# A minibinder against PanD regulatory factor

The surface that this 67-residue minibinder covered on PanD regulatory factor, from Enterobacterales, mixed exposed nonpolar side chains with positively charged ones. Two binder helices lay across it, while the binder's tail followed an arginine-rich loop toward a cluster of aromatic residues.

Target sequence: MKLTIENLPQLSAQDKIDLGKIWQDSEYQMALTAPITTEHALFVARFNGRLLAACRIKYQAKTALISDFMVREVTRRRSVGHYLLTQCLEKNPTITHWQALLKTGQINDPVAQAFLAHHHFATSLQADTYDYFCNDKA

Starting binder sequence: QTLDEFYKEYKKENKDLYEKFGEDFKAIFELVKEIALDQGGTPKVMKKLMDDFFEMFEKNYNKKPEW

Here is the predicted structure of the unmutated complex.
């Protein structure tokens, strides 16, 4: 079986169960219940039919905001998060400004900071936010 | 075969994985158990899932920064 990154148009019953296990903390409840639209996407990592990681992406013109980025704890540091983020970038080649919004528990987490820095994100003047500027690759 | 007996036997037969993954070995078992119980929880399902997850995790077992 292969790990796949998918831009989901809708959720199966099993997907909803798996997302609940990824987004267990109450601070993720809005990400879990928010509708999936062309302007507010859901990207997931799937392995053996099951979701192991997810994030939301809001699009506005050439800007994309990544939020609610989460990997199930036991699967962390196994490249699942790297693959999810890199595939989000590759699957959205027209975006020239990426933002990442961190949750309160992640803001001072050195693992989250190092992860974003490794992917060329830098701290923003906006609270809890990181920026990455890149070229249109379409 | 009980899940405890499966775990002990799998660990015994896969000492290399046990040593490589340390505390994560048990955590991966708990994740697989959760998934397998949704699928009937048979020893055959357990073994297939354990092998699949460790194969993927071993391939990606690196120390680079990651969330």
């Amino acid at each position: 079986m292969k790990l796949t990154i998918e831009n989901l148009p809708q959720l199966s019953a099993q997907d909803k169960i798996d997302l609940g296990k990824i987004w267990q903390d109450s601070e993720y409840q809005m990400a879990l219940t928010a509708p999936i639209t062309t302007e507010h996407a859901l990207f997931v990592a799937r392995f053996n039919g099951r979701l192991l990681a997810a994030c939301r992406i809001k699009y506005q013109a050439k800007t994309a905001l990544i939020s609610d980025f989460m990997v199930r704890e036991v699967t962390r540091r196994r490249s699942v998060g790297h693959y999810l983020l890199t595939q989000c970038l590759e699957k959205n080649p027209t975006i020239t400004h990426w933002q990442a919004l961190l949750k309160t528990g992640q803001i001072n987490d050195p693992v989250a900071q190092a992860f974003l820095a490794h992917h060329h994100f830098a701290t923003s003047l906006q609270a809890d936010t990181y920026d990455y500027f890149c070229n249109d690759k379409a | 075969q009980t899940l405890d007996e499966f775990y002990k036997e799998y660990k015994k037969e896969n000492k290399d994985l046990y040593e490589k993954f340390g505390e994560d070995f048990k955590a991966i078992f708990e994740l697989v158990k959760e998934i397998a119980l949704d699928q009937g929880g048979t020893p055959k399902v357990m073994k297939k899932l354990m092998d699949d997850f460790f194969e993927m995790f071993e391939k990606n077992y690196n120390k680079k920064p990651e969330w």

All structures and binding outcomes described here were computed, and none was measured. Each trial made one or more replacements in the reference, the best binder up to that point.

## Trial 1: W67Y

The binder's last residue, W67, rested against target F69, Q106, A112 and F115. Replacing it with tyrosine was predicted to be harmless but no improvement, so the reference kept tryptophan. Y67 touched the same residues and added a hydrogen bond to target Q106. A smaller ring apparently sufficed here, and the new bond may only have repaid the cost of drawing a hydroxyl out of water.

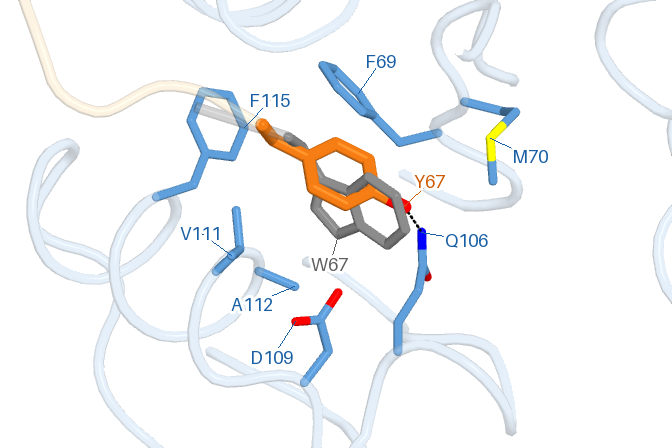
W67Y beside target F69, Q106, A112 and F115, with the old side chain gray, the new one orange and target residues blue. These views use one predicted model apiece and draw its polar contacts as dashes; the text counts only contacts that most of the models share.

## Trial 2: A27W/E34W/E66L

Binder A27 touched target V74, E34 formed salt bridges with target K21 and R72, and E66 hydrogen-bonded to the target backbone from S79 to G81. With two tryptophans and a leucine in their places, the design ranked far lower and was dropped. It could not be placed reliably on the target. Lost acidic groups and added bulk were both plausible causes, but their effects could not be separated.

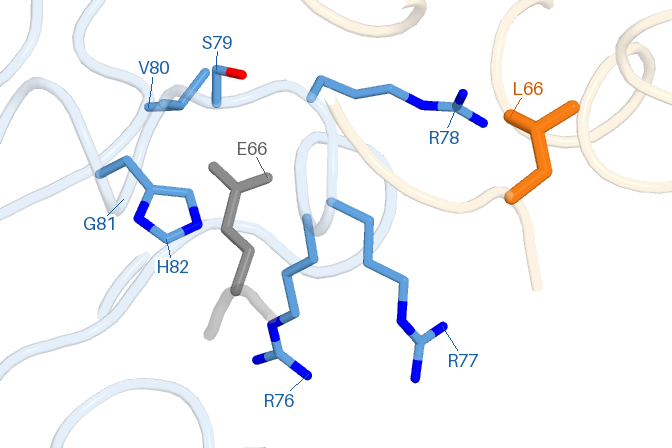
E66L, laid onto the earlier design's pose, beside the target segment from R76 to H82.

## Trial 3: I28R/L31V/F53S

Binder I28 grazed target V74, L31 sat against the same valine, and F53 lay on target F47 and L52. The three replacements made the binder far less likely to bind, by the model, and none was kept. No dependable bound arrangement emerged. Each change removed nonpolar surface or introduced charge, which probably weakened the hydrophobic center of the interface or the packing between the binder's own helices.

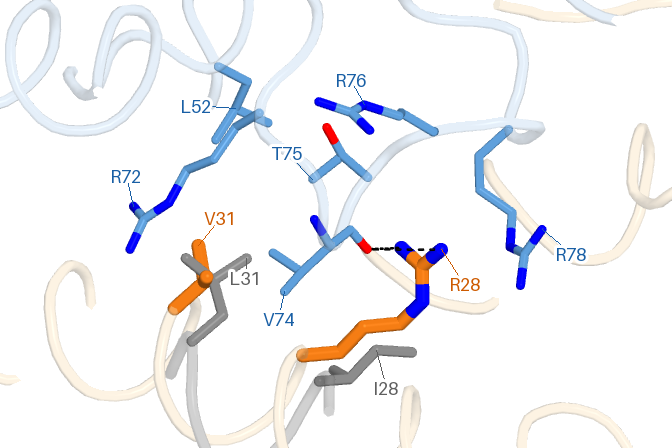
L31V and I28R near target L52, R72, V74 and T75.

## Trial 4: I35E

Binder I35 leaned on target R50. Glutamate in its place was computed to be unfavorable, and isoleucine stayed. The variant's position on the target was uncertain. An acid beside an arginine can look attractive, but arginine also offers a hydrocarbon stem and a flat face for packing, and this position seemed to need a nonpolar partner for them.

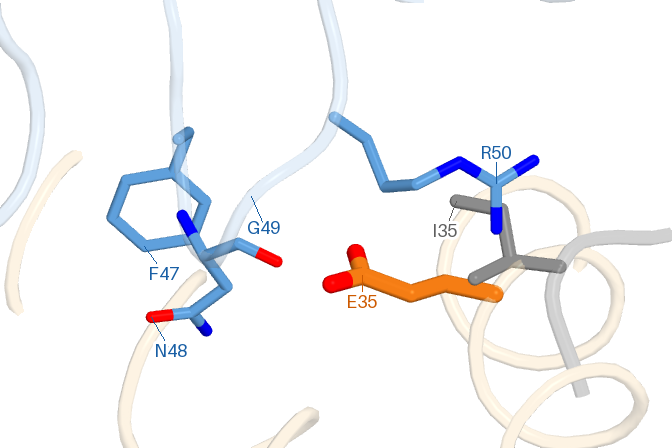
I35E beside target F47, N48, G49 and R50.

## Trial 5: F57H/Y61D

Binder F57 and Y61 both lay against target R78, and F57 also reached target T75. The double replacement ranked about level with the reference and was not adopted. H57 still touched target R78 and hydrogen-bonded to its backbone, whereas D61 only brushed target S79. The site thus tolerated a more polar pair, although a gain at one position could have hidden a loss at the other.

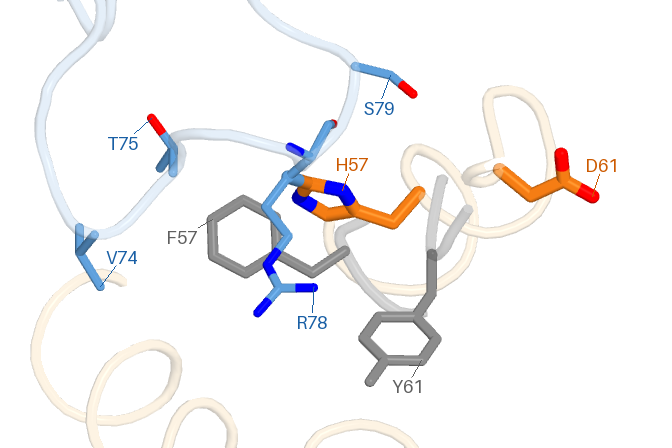
F57H and Y61D near target T75, R78 and S79.

## Trial 6: A27I/I35E/Q39Y

Binder A27 met target V74 and I35 met target R50, while Q39 had no lasting partner. Together these replacements were predicted to diminish binding greatly, leaving the reference unchanged. No trustworthy complex was obtained. I35E had been unfavorable alone and probably contributed again, and the larger side chains at 27 and 39 may have added to the cost.

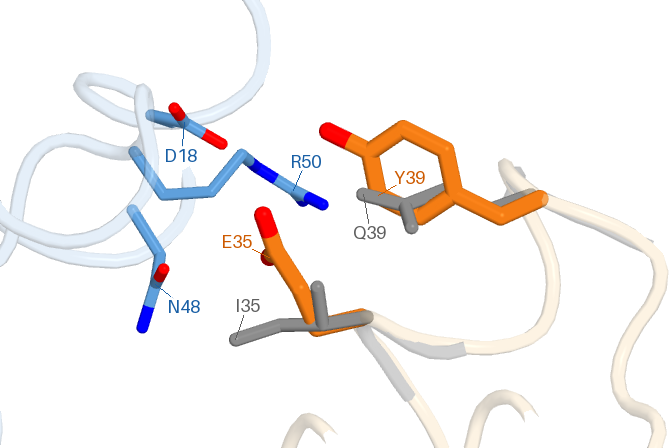
I35E and Q39Y, laid onto the earlier design's pose, near target D18, N48 and R50.

## Trial 7: Y61M

Binder Y61, in the loop after the last helix, pressed against target R78. With methionine there, the design ranked higher and became the reference. M61 scarcely reached that arginine, but binder D24 now packed against it, and binder D52 gained a hydrogen bond to target N48. A flexible side chain may have let the arginine settle better among its other partners. Contacts with target V74 and G81 were lost too, so this explanation remained tentative.

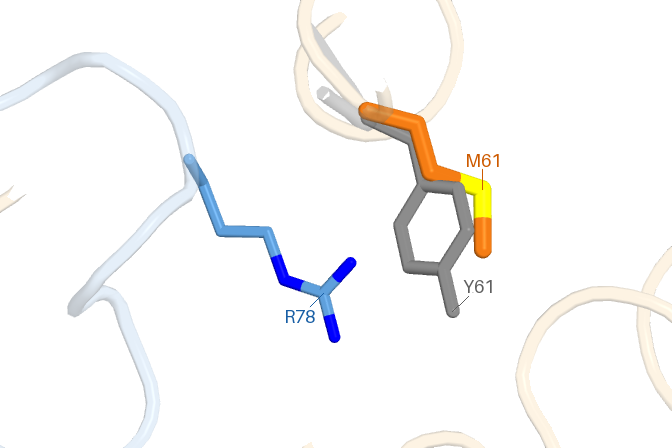
Y61M beside target R78.

## Trial 8: D4E

D4, in the binder's first helix, had no persistent contact with the target. Lengthening it to glutamate left the ranking essentially unchanged, and aspartate was retained. E4 did not engage the target either, as expected for a conservative change away from the interface. The hydrogen bond from binder D52 to target N48 disappeared, suggesting that it mattered little.

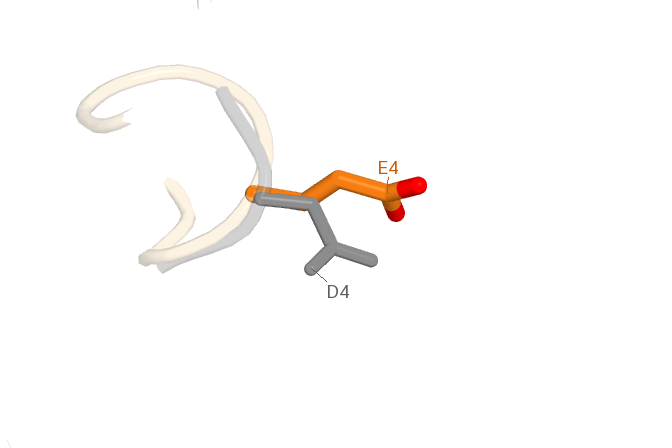
D4E, with no target residue close enough to be drawn.

## Trial 9: F21Y/D38E/F57E

Binder F21 touched target R78, D38 formed a salt bridge with target R50, and F57 covered target T75 and R78. The combination was predicted to be harmful and was set aside. Y21 lost steady contact, E38 bridged to target K21 as well as R50, and E57 stayed on target R78 while hydrogen-bonding to S79. Binder F53 also lost target L52. The added polar bonds may not have compensated for poorer nonpolar packing.

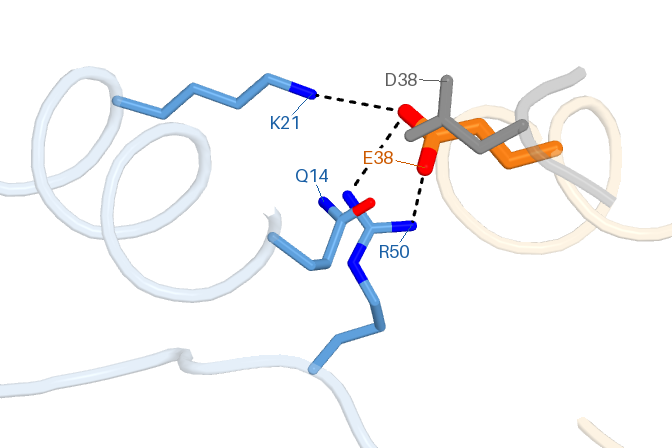
D38E near target Q14, K21 and R50.

## Trial 10: I35L/F53N/E66W

In the reference, binder I35 contacted target R50, F53 contacted target F47 and L52, and E66 lay along target R77. This variant ranked far lower and was discarded. Its placement was too uncertain for contacts to be read. As in trial 3, a small polar residue had replaced F53, making the lost ring a suspect, though the bulky tryptophan or the reshaped side chain at 35 could also have hurt.

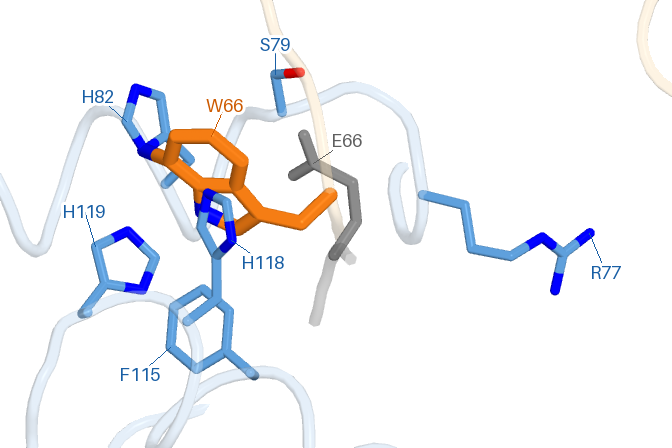
E66W near target R77, S79, H82 and F115.

## Trial 11: F53L/E66Q

Here binder F53, on target F47 and L52, became leucine, and binder E66, on target R77, became glutamine. By the model, the design was about as likely to bind as the reference, which stayed in place. L53 held on to target F47, binder L31 picked up target L52, and Q66 hydrogen-bonded to target S79. Position 53 therefore seemed able to do without a ring if it remained hydrophobic, and position 66 without a charge if it remained polar.

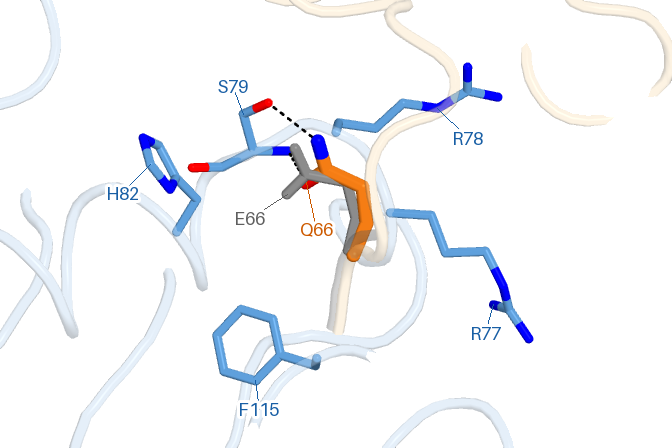
E66Q beside target R77, R78, S79 and H82.

## Trial 12: K48R/P65Y/E66D

Binder K48 skimmed target M1 and N48, P65 sat on target A114 and H118, and E66 rested on target R77. The three replacements were predicted to boost binding, and all entered the reference. R48 remained marginal, and Y65 lay against target H118. D66 hydrogen-bonded to the backbone of target R78, S79 and H82, while binder N60 gained a bond to target S79. The shorter acid plausibly held its carboxylate well against backbone NH groups at the start of a target helix, although its share of the gain was not isolated.

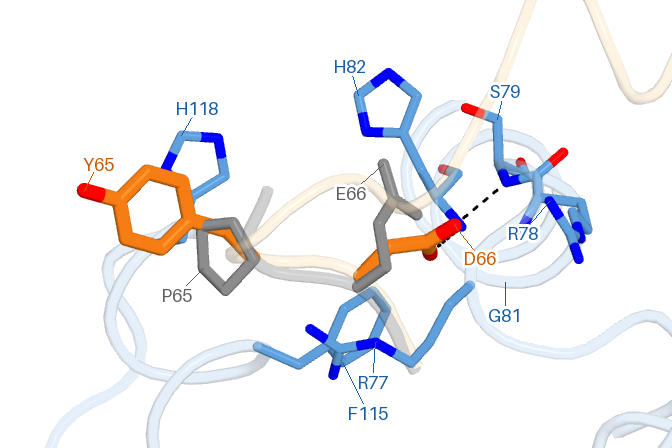
E66D and P65Y near target R77, R78, S79, H82 and H118.

## Trial 13: A27P/K63A/W67F

Binder A27 touched target V74, K63 lightly brushed target R77 and S79, and W67 nestled among target F69, L102, Q106, A112 and F115. This set was computed to be favorable and was carried forward. P27 made only faint contact with target V74, and A63 settled on target S79. F67 exchanged target L102 and Q106 for M70 and V71, keeping the backbone hydrogen bond to target R77. The smaller, wholly nonpolar ring may have fitted that pocket better, and removing a lysine near an arginine may have eased repulsion.

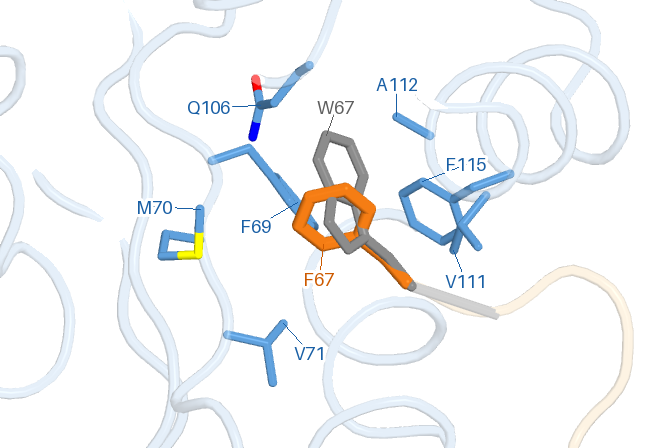
W67F among target F69, M70, V71, A112 and F115.

## Trial 14: E34D/A63E

Binder E34 formed salt bridges with target K21, R50 and R72, despite lying near the acidic target D18, and A63 touched target S79. The pair of replacements ranked far below the reference and was rejected. D34 still paired with target K21 and R50 but no longer reached R72. E63 hardly touched the target, and binder N60 lost its hydrogen bond to target S79. Either the shorter reach at 34 or disturbance of the binder's loop could have explained the drop.

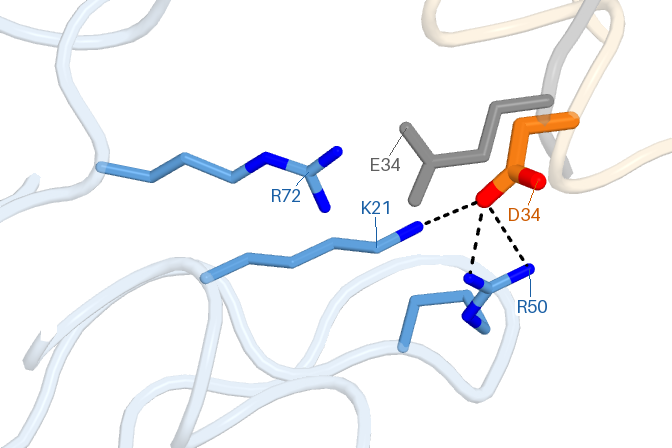
E34D facing target K21, R50 and R72.

## Trial 15: M61Y/F67W

Binder M61 grazed target R78, and F67 occupied the pocket lined by target F69, M70, V71, A112 and F115. Restoring both starting residues was predicted to be very harmful, so methionine and phenylalanine remained. Y61 again pressed on target R78, and W67 traded target M70 and V71 for L102 and Q106. The result agreed with trials 7 and 13, suggesting that these larger side chains made contact without fitting as well.

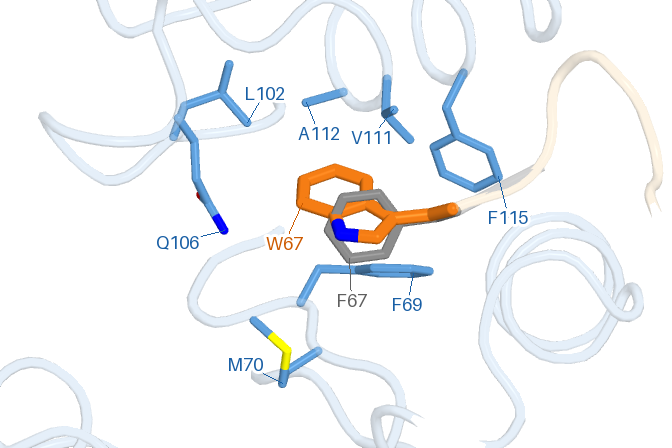
F67W among target F69, M70, L102, Q106 and F115.

## Trial 16: F21Y/Q39R

Binder F21 lay against target R78, while Q39 only just reached target N48. With tyrosine and arginine, the binder was more likely to bind, by the model, and it became the reference. Y21 kept the contact with target R78, and R39 hydrogen-bonded to the backbone of target N48. Elsewhere, binder P27 closed onto target V74 and the K64 backbone bonded to target R77. Arginine's long reach to a backbone carbonyl offered a reasonable explanation, but neither replacement was tried alone.

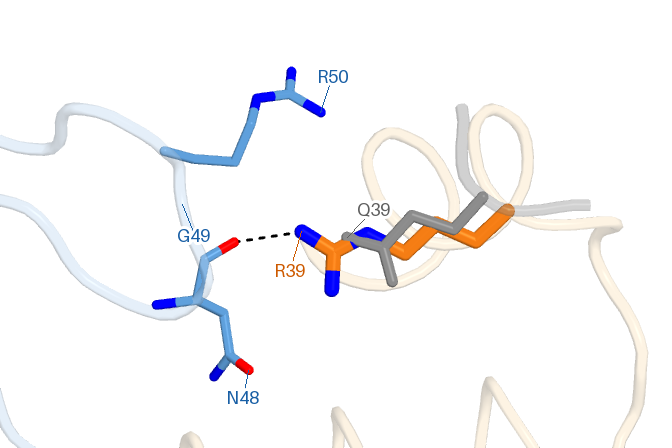
Q39R beside target N48, G49 and R50.

## Trial 17: F54L/M56Q

Binder F54 had no regular contact with the target, whereas M56 lay on target F47 and V80. Replacing both was computed to be strongly unfavorable, and the reference stood. L54 stayed off the target. Q56 kept target F47 but left V80 for K2 and L3, hydrogen-bonding to the latter's backbone. A polar amide was probably a poor substitute in this nonpolar patch, and the smaller residue at 54 might also have loosened the binder's core.

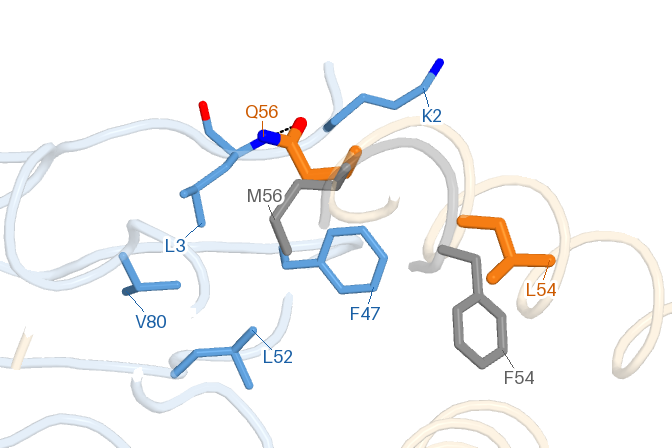
M56Q and F54L with target K2, L3, F47 and V80.

## Trial 18: M46L/F53Y/M56Q

Binder M46 made no sustained target contact, while F53 and M56 shared target F47 and touched L52 and V80, respectively. The variant ranked far lower and was not kept. L46 remained out of contact, Y53 lost target L52, and Q56 again turned to target K2 and L3, this time leaving both F47 and V80. Two large losses sharing M56Q pointed toward the methionine's importance, although other replacements accompanied it each time.

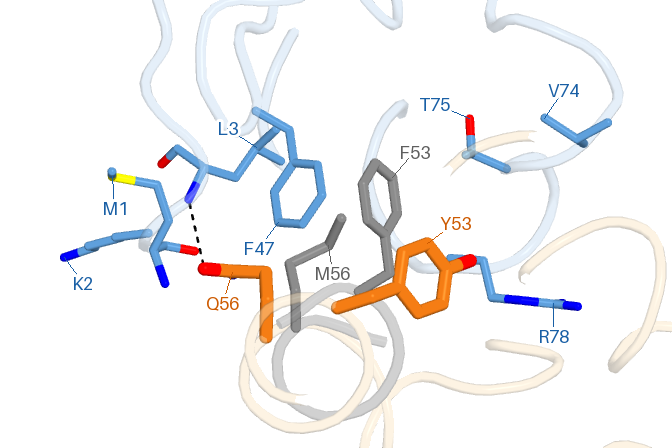
M56Q and F53Y near target K2, L3, F47 and T75.

## Trial 19: D52E/F67W

Binder D52 touched target M1 and F47, and F67 sat among target F69, M70, A112 and F115. Enlarging both was predicted to diminish binding, and neither change was retained. E52 gave up target F47 and hydrogen-bonded to target N48. W67 once more lost target M70 while reaching L102 and Q106. That repeated shift supported the inference that the pocket preferred phenylalanine, though D52E may have shared the blame.

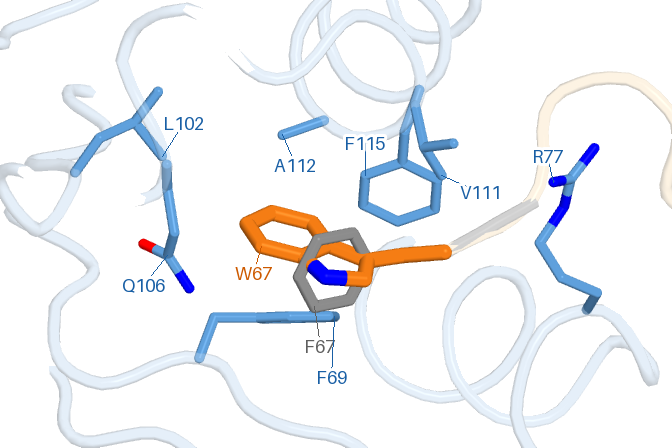
F67W near target F69, L102, Q106, A112 and F115.

## The final design

The best design was the reference established in trial 16, which ranked far higher than the start. It carried F21Y/A27P/Q39R/K48R/Y61M/K63A/P65Y/E66D/W67F.

Final binder sequence: QTLDEFYKEYKKENKDLYEKYGEDFKPIFELVKEIALDRGGTPKVMKRLMDDFFEMFEKNMNAKYDF

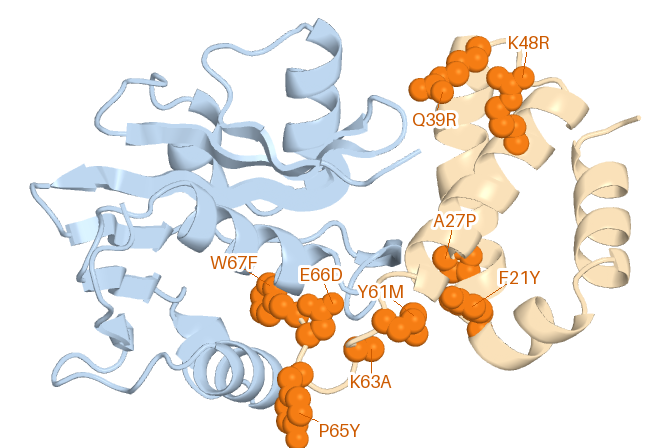
The whole final complex, with the target pale blue, the binder pale orange and the side chains that differ from the start as orange spheres.

## What this target wanted from a binder

The predictions favored a nonpolar center, with binder I28 and L31 on target V74, I35 against target R50, and F53 and M56 over the patch formed by target F47, L52 and V80. Leucine was tolerated at 53. Around this center, acids met the target's basic residues: binder D24 paired with target R78, D38 with target R50, and the longer E34 with target K21, R50 and R72. At the edge, binder R39 reached the backbone of target N48.

In the tail, the predictions favored methionine over tyrosine at 61, a short hydrogen-bond acceptor such as aspartate at 66, and phenylalanine at 67 beside target F69, M70 and F115. Only the gain from Y61M was isolated, and the others came in combinations.

They argued against glutamate at 35 and, less directly, against polar residues at 53 or 56, a shortened or missing acid at 34, bulky hydrophobic residues at 66, and a return to tryptophan at 67. Extra hydrogen bonds or salt bridges did not by themselves raise predicted binding, especially where they came at the expense of nonpolar packing.